# Side-chain swaps in a minibinder against an addiction module antidote protein

Our target is an addiction module antidote protein from Nitrobacteraceae, possibly a single domain of it: MTKIKQHDAAEYLDSPETIAAYITKALESGDPSLIAMAIGVAARAKGIGEVAEKVGLSRENLYLSLGGEAKPEFSTILKVLQAVEIGLIARPAQNQAASKGEADGLVETVDLLRPHIDSR

Our starting minibinder is: SSSSFDARDFYRNAKSLLNIPIDDEDEEEAKFARAAIQFGINFYKYLLKNYGDQLSKEDIEEAKEFIRKAEEKLASN

Predicted structure:
């Protein structure tokens, strides 16, 4: 049972900042089902019982609501986000609207930061 | 920027759901455990179906094995 490469060194969801980054990535996909399921993962990381209580659902029903089979009301999504200490703010879409579903766009890395430091 | 999407980031927290024990002696906890495991199954199935071409062949096989084991666990009570 030796696990040499059991997973990449991915970040754990152990802070509001890491949860926000995780949910932001899901939002950029433009995929409502993925977004709901990612929010469910964040709710589990925060504490599924605590989140369910704040939302007014049982733990079971919270998972069902966010599990991709249901279409949760937006009010449910907002309550869960609030329970995991995430606020929403709107910003303009950039080069790649999340609703397009294409994420293969290499981040528009501006080559302004090239490693040619000859002015030392 | 953070425009790139990495489906593997979403796998990480779902894999542990397979390890949740189903205790038939506690009906409320058993229902919760089954819902949690089913959530993980749905998540992996969705990622495979809609984002599978962003995964390596090895990751796809691991995800399929997870789903198979999880569904077997739910079926066996």
């Amino acid at each position: 049972m030796t696990k040499i490469k059991q997973h990449d060194a991915a970040e754990y969801l152990d802070s509001p900042e890491t949860i926000a980054a995780y949910i932001t990535k899901a939002l950029e996909s433009g995929d409502p089902s993925l977004i709901a399921m990612a929010i469910g993962v964040a709710a589990r990381a925060k504490g599924i019982g605590e989140v369910a209580e704040k939302v007014g659902l049982s733990r079971e029903n919270l998972y069902l609501s966010l599990g991709g089979e249901a279409k949760p009301e937006f009010s449910t999504i907002l309550k869960v986000l609030q329970a995991v200490e995430i606020g929403l703010i709107a910003r303009p879409a950039q080069n790649q609207a999340a609703s397009k579903g294409e994420a293969d766009g290499l981040v528009e890395t501006v080559d302004l930061l090239r490693p040619h430091i000859d002015s030392r | 920027s953070s425009s790139s999407f990495d489906a593997r980031d979403f796998y990480r927290n779902a894999k542990s759901l397979l390890n949740i024990p189903i205790d038939d002696e506690d009906e409320e906890e058993a229902k919760f455990a089954r819902a949690a495991i089913q959530f993980g199954i749905n998540f992996y199935k969705y990622l495979l179906k809609n984002y599978g071409d962003q995964l390596s062949k090895e990751d796809i096989e691991e995800a399929k094995e997870f789903i198979r084991k999880a569904e077997e666990k739910l079926a066996s009570n």

All structures and outcomes here are computed, not measured, with each effect judged by comparing how a prediction model rates the interfaces.

## S2G and F10E

We begin with the starting design as the template, the running best that each candidate is built from and compared with. Its Ser2, in a loop, has no lasting target contact, while Phe10 on helix 1 rests against the target's Tyr22, Lys25, Ala26 and Ala38.

Predicted affinity falls, so the template stays. Glu10 hydrogen-bonds to target Tyr22 and touches Leu34, but gives up the ring's other partners. A charge probably suits this largely nonpolar patch poorly, though Gly2, touching nothing, could contribute.

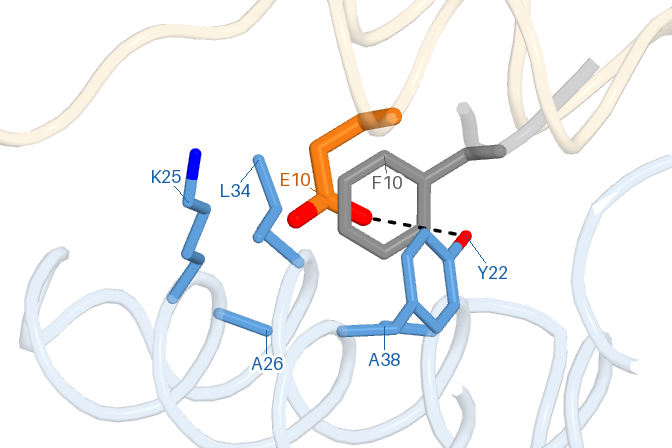
F10E beside target Tyr22, Lys25, Ala26, Leu34 and Ala38, with the old side chain gray, the new one orange and target residues blue. Here and below, any dashes link polar atoms that lie close in one sampled model; the description keeps to bonds found in a majority of the models.

## F32L and N42D

On helix 2, binder Phe32 lies against the target's Ile48, Arg59 and Tyr63, and binder Asn42 hydrogen-bonds to the backbone of target Gly67.

The modelled interaction gets much weaker. No reliable pose emerges, so we can only speculate: leucine offers less surface than a ring, and aspartate cannot donate a hydrogen bond as asparagine can.

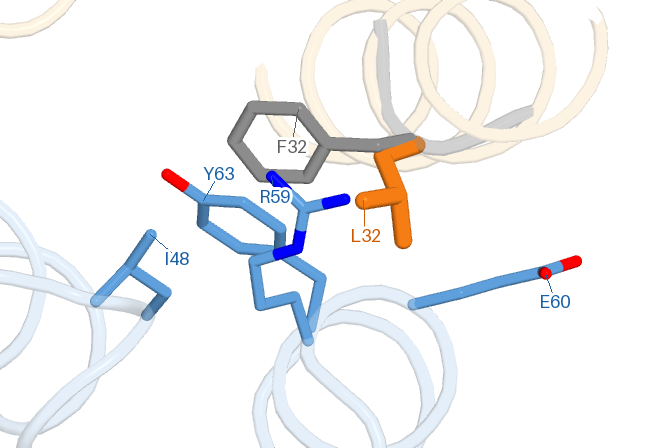
F32L, overlaid on the template's pose, with target Ile48, Arg59, Glu60 and Tyr63.

## S16Q and N42M

This candidate changes two hydrogen-bonding residues of the binder: Ser16 on helix 1, paired with target Arg44, and Asn42, paired with target Gly67.

The combination is predicted to be very damaging. Gln16 finds no steady partner, Met42 merely leans on Gly67, and the binder shifts. The longer side chains may fit poorly, but we cannot separate their effects.

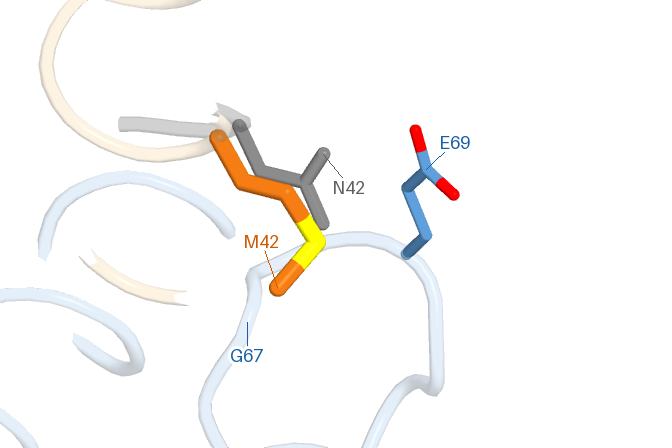
N42M next to target Gly67 and Glu69.

## F39P and Y46F

Both positions are on the binder's helix 2. Phe39 contacts target Met37, Gly40, Val41, Tyr63, Leu66 and Gly67. Tyr46 hydrogen-bonds to target Asp31 and lies against Ser33, Leu34 and Met37.

Here the modelled interaction gets weaker. In a shifted pose, Pro39 reaches only target Tyr63 and Leu64, while Phe46 keeps its packing without the hydrogen bond. Proline is the likelier culprit, since it removes a broad contact and tends to disrupt helices.

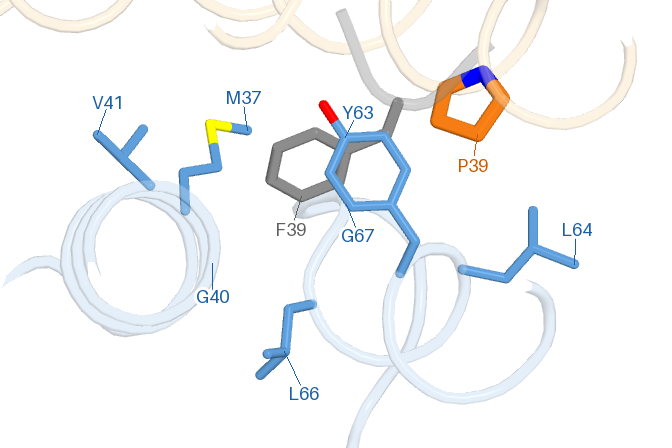
F39P among target Met37, Gly40, Val41, Tyr63, Leu64, Leu66 and Gly67.

## A14Y and Y51K

Binder Ala14, on helix 1, makes no consistent contact. Binder Tyr51, on helix 2, hydrogen-bonds to the target's Asp31 and touches its Leu34.

Predicted affinity falls sharply, leaving the starting design as the template. The model cannot place this candidate with confidence. Perhaps lysine is a poor substitute for a ring beside Leu34, or tyrosine is too bulky at position 14.

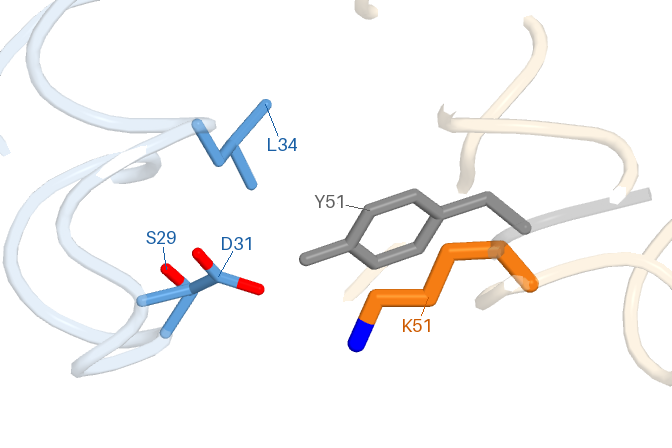
Y51K with target Ser29, Asp31 and Leu34.

## S2P and K15Y

Now take two binder residues with no steady hold on the target: Ser2 in the loop and Lys15 on helix 1.

Predicted affinity rises, and both swaps enter the template. Tyr15 settles against target His7, and binder Ser16 gains contact with target Asp8. Pro2 stays out of the interface, so the likelier explanation is the new ring engaging the target's N-terminal stretch.

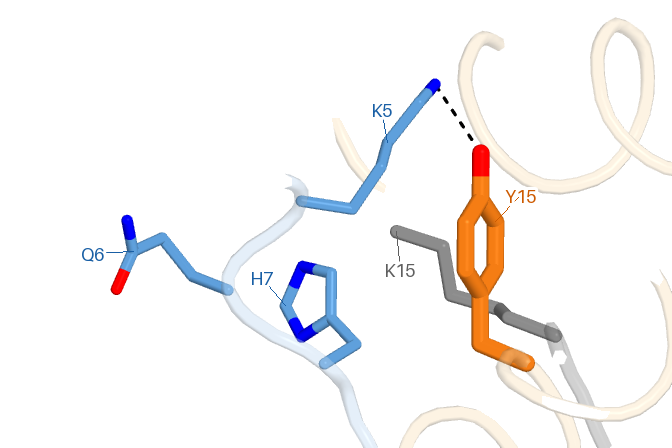
K15Y alongside target Lys5, Gln6 and His7.

## R12L and K31R

In this template, Arg12 on helix 1 touches target His7, and Lys31 on helix 2 forms a salt bridge with target Glu60.

The modelled interaction gets stronger, so we carry both forward. Arg31 preserves the salt bridge, the backbone of Leu12 hydrogen-bonds to that of target Ala9, and binder Phe10 adds contact with target Leu34. Leucine may let the chains approach more closely, although either swap could be responsible.

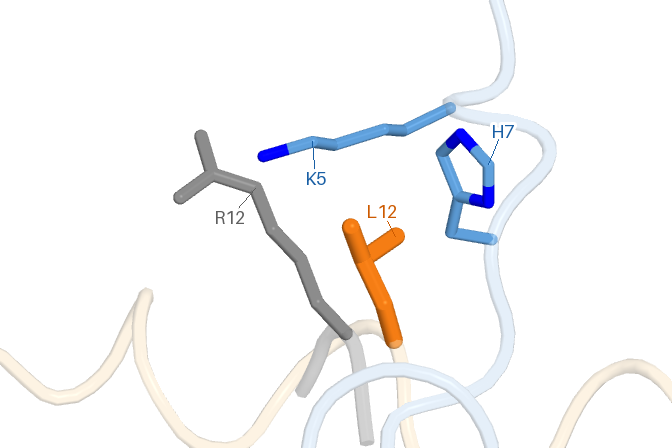
R12L near target Lys5 and His7.

## E29F and F32Y

Binder Glu29, on helix 2, makes a salt bridge with target Arg59. One turn along, Phe32 meets that same arginine, plus target Ile48 and Tyr63.

These swaps are predicted to be severely damaging. There is no trustworthy pose to inspect, but phenylalanine cannot form the salt bridge, and tyrosine's hydroxyl may be hard to accommodate at position 32.

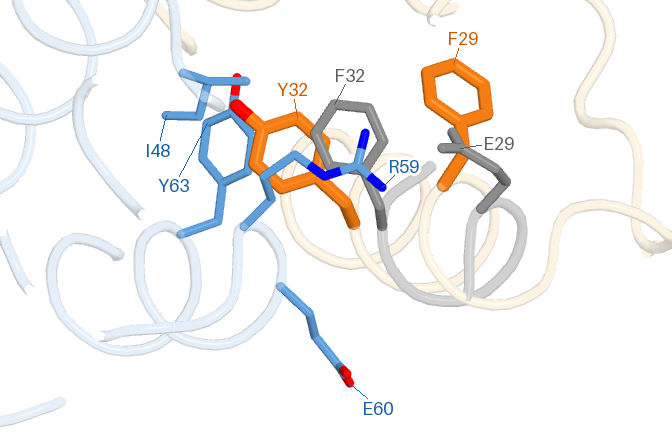
E29F and F32Y, superimposed on the template's pose, with target Ile48, Arg59, Glu60 and Tyr63.

## E62Q and F66W

Over on the binder's helix 3, neither Glu62 nor Phe66 regularly touches the target.

The pair is predicted to be advantageous and joins the template. Trp66 rests on target Ile4, which Gln62 just brushes, so the larger ring plausibly catches the target's N-terminal end. The pose also moves, which complicates the explanation: among other changes, binder Leu17 gains target Tyr63, while binder Phe10 loses target Leu34 and Ala38.

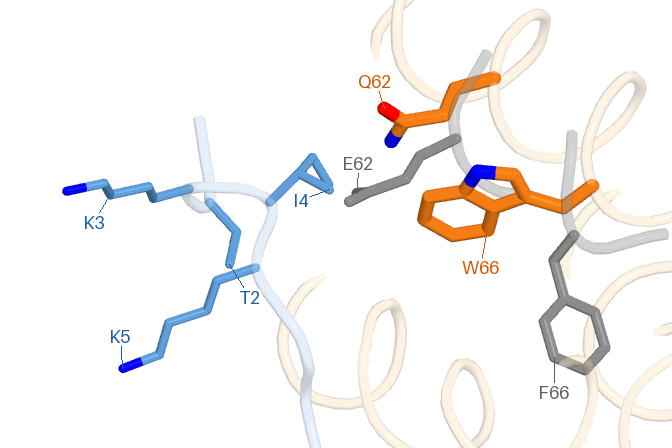
E62Q and F66W with target Thr2, Lys3, Ile4 and Lys5.

## A36R and L47F

Back on helix 2, binder Ala36 sits against target Tyr63, and binder Leu47 grazes target Leu34.

We see a large fall in predicted affinity. The pose shifts, and Phe47 makes fuller contact with Leu34. Arg36 still touches Tyr63 but brings its positive charge close to target Arg44, and that repulsion probably outweighs any added packing.

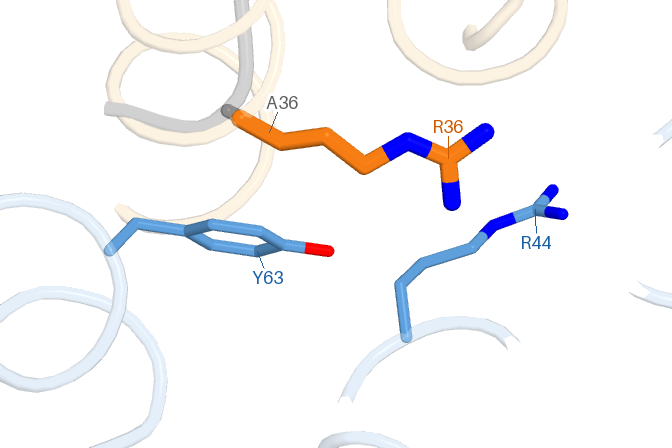
A36R beside target Arg44 and Tyr63.

## S4G and L17F

Ser4, in the binder's opening loop, only skims target Glu28. Binder Leu17, on helix 1, leans on target Arg44 and Tyr63.

Predicted affinity is about the same, and the template stands. Gly4 still skims Glu28, and Phe17 adds target Val41 to leucine's contacts. There seems to be room for a ring, with no evident benefit.

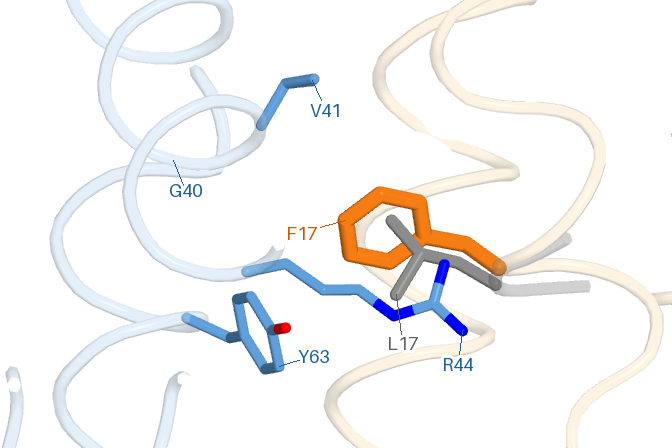
L17F with target Gly40, Val41, Arg44 and Tyr63.

## F10D and L12K

On helix 1, binder Phe10 now contacts target Tyr22, Lys25 and Ala26, and binder Leu12 contacts target Thr2 and His7.

This time the modelled interaction gets far weaker. Asp10 hydrogen-bonds to Tyr22 but loses the other partners, and Lys12 touches target His7 and Tyr12. Together with F10E, this suggests that an acid's hydrogen bond cannot replace the ring's packing, though neither swap is tested alone.

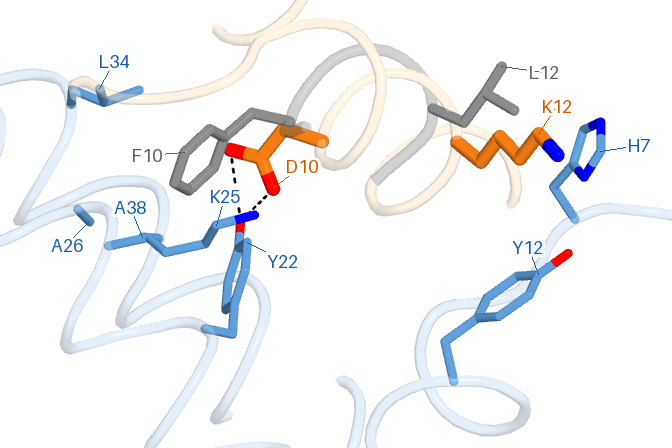
F10D and L12K with target residues including His7, Tyr12, Tyr22, Lys25 and Ala26.

## F10Y and F39L

Again we change binder Phe10, which faces target Tyr22, Lys25 and Ala26. With it goes binder Phe39, currently against target Met37, Gly40, Tyr63, Leu66 and Gly67.

Predicted affinity falls steeply. The binder moves, Tyr10 loses Lys25, and Leu39 loses Leu66. Those modest losses hardly explain so large an effect, but one or both sites may need phenylalanine's particular shape.

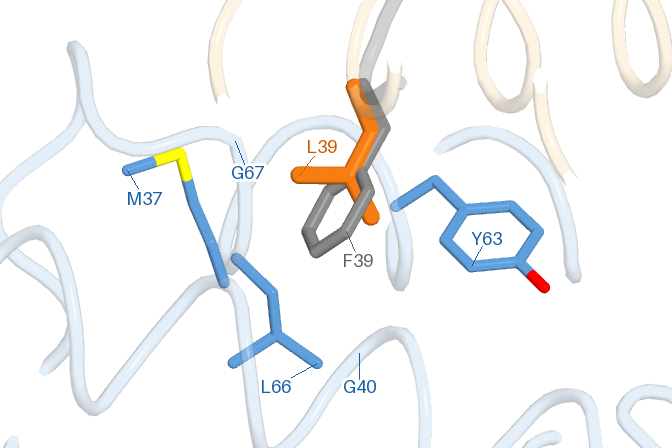
F39L, with the template laid onto the candidate's pose, among target Met37, Gly40, Tyr63, Leu66 and Gly67.

## F43L and Y46H

Further along helix 2, binder Phe43 touches target Met37 and Val41. Binder Tyr46 hydrogen-bonds to target Asp31 and covers Ser33, Leu34 and Met37.

The swaps are predicted to be tolerated, with little change, and are not kept. Both new residues contact Met37, His46 retains the bond to Asp31, and binder Phe10 regains target Leu34 and Ala38. Apparently these positions can manage with smaller side chains.

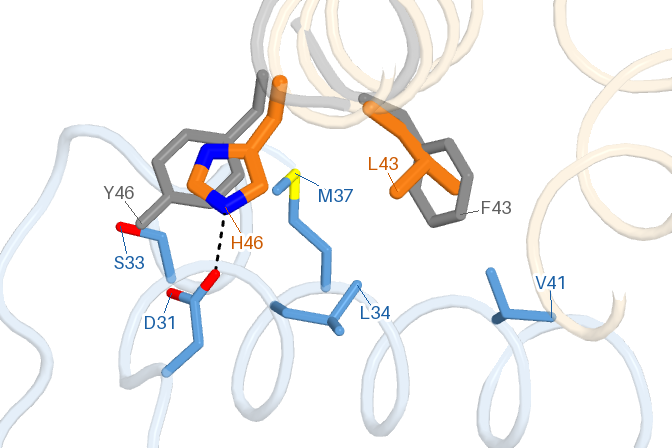
F43L and Y46H with target Asp31, Ser33, Leu34, Met37 and Val41.

## N13S and Y46T

Binder Asn13, on helix 1, hydrogen-bonds to target Tyr22. Binder Tyr46, as before, bonds to target Asp31 and lies over Ser33, Leu34 and Met37.

The modelled interaction gets stronger, and the template takes both swaps. Ser13 keeps the Tyr22 bond and adds target Val41. Thr46 touches only Met37, but binder Asn50 now hydrogen-bonds to Asp31, and binder Ala35 reaches target Leu64. Smaller side chains may let the helices seat better.

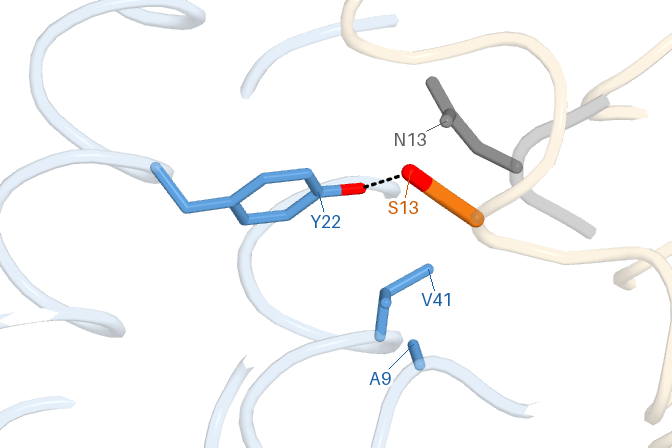
N13S near target Ala9, Tyr22 and Val41.

## S16P and L17F

On helix 1, binder Ser16 touches target Asp8 and hydrogen-bonds to target Arg44. Its neighbor Leu17 rests on target Arg44 and Tyr63.

Predicted affinity holds roughly steady, so neither swap is adopted. Pro16 contacts Asp8 and Arg44 without the hydrogen bond, and Phe17 again adds target Val41. Either that bond is dispensable or the new packing makes up for it.

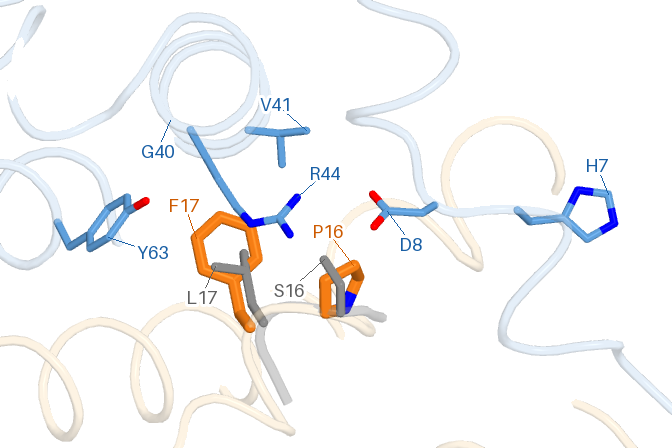
S16P and L17F with target His7, Asp8, Gly40, Val41, Arg44 and Tyr63.

## S2P, R12L, N13S, K15Y, K31R, Y46T, E62Q and F66W together

The best design carries these swaps, and its modelled interaction is far stronger than the starting design's, with a confidently predicted interface.

Its sequence is: SPSSFDARDFYLSAYSLLNIPIDDEDEEEARFARAAIQFGINFYKTLLKNYGDQLSKEDIEQAKEWIRKAEEKLASN

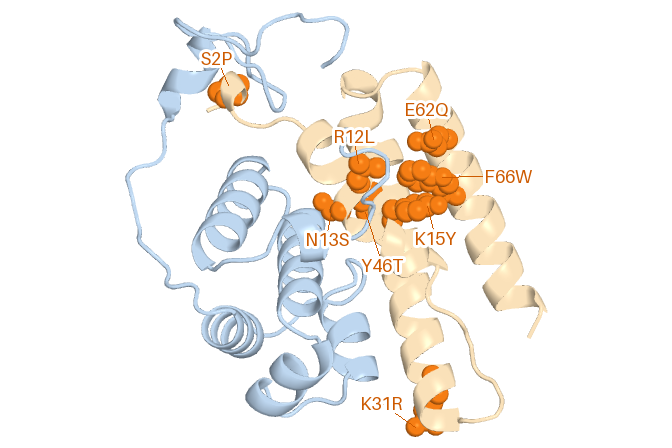
The final complex, with the target pale blue, the binder pale orange and side chains that differ from the start as orange spheres.

So what does this target want? Because the swaps come in pairs, preferences at single positions are inferences. The predictions favor a nonpolar core of binder phenylalanines: Phe10 against target Tyr22, Lys25 and Ala26, Phe32 against target Ile48, Arg59 and Tyr63, and Phe39 spanning target Met37 and Tyr63.

Around that core, they favor complementary polar groups: binder Glu29 opposite target Arg59, a positive residue at binder position 31 opposite target Glu60, and hydrogen bonds from binder Asn42 to target Gly67 and from binder Asn50 and Tyr51 to target Asp31. Small side chains suit binder positions 13, 36 and 46, while 17 and 43 appear to accept leucine or phenylalanine. Leucine at 12 and aromatic rings at 15 and 66 accompany predicted gains near the target's N-terminus, although those rings' contacts do not persist in the final model.

The predictions argue against acids at binder position 10, proline at 39 and a positive charge at 36, beside target Arg44. Be wary even of conservative swaps at the core phenylalanines: in every candidate that alters one, predicted affinity falls.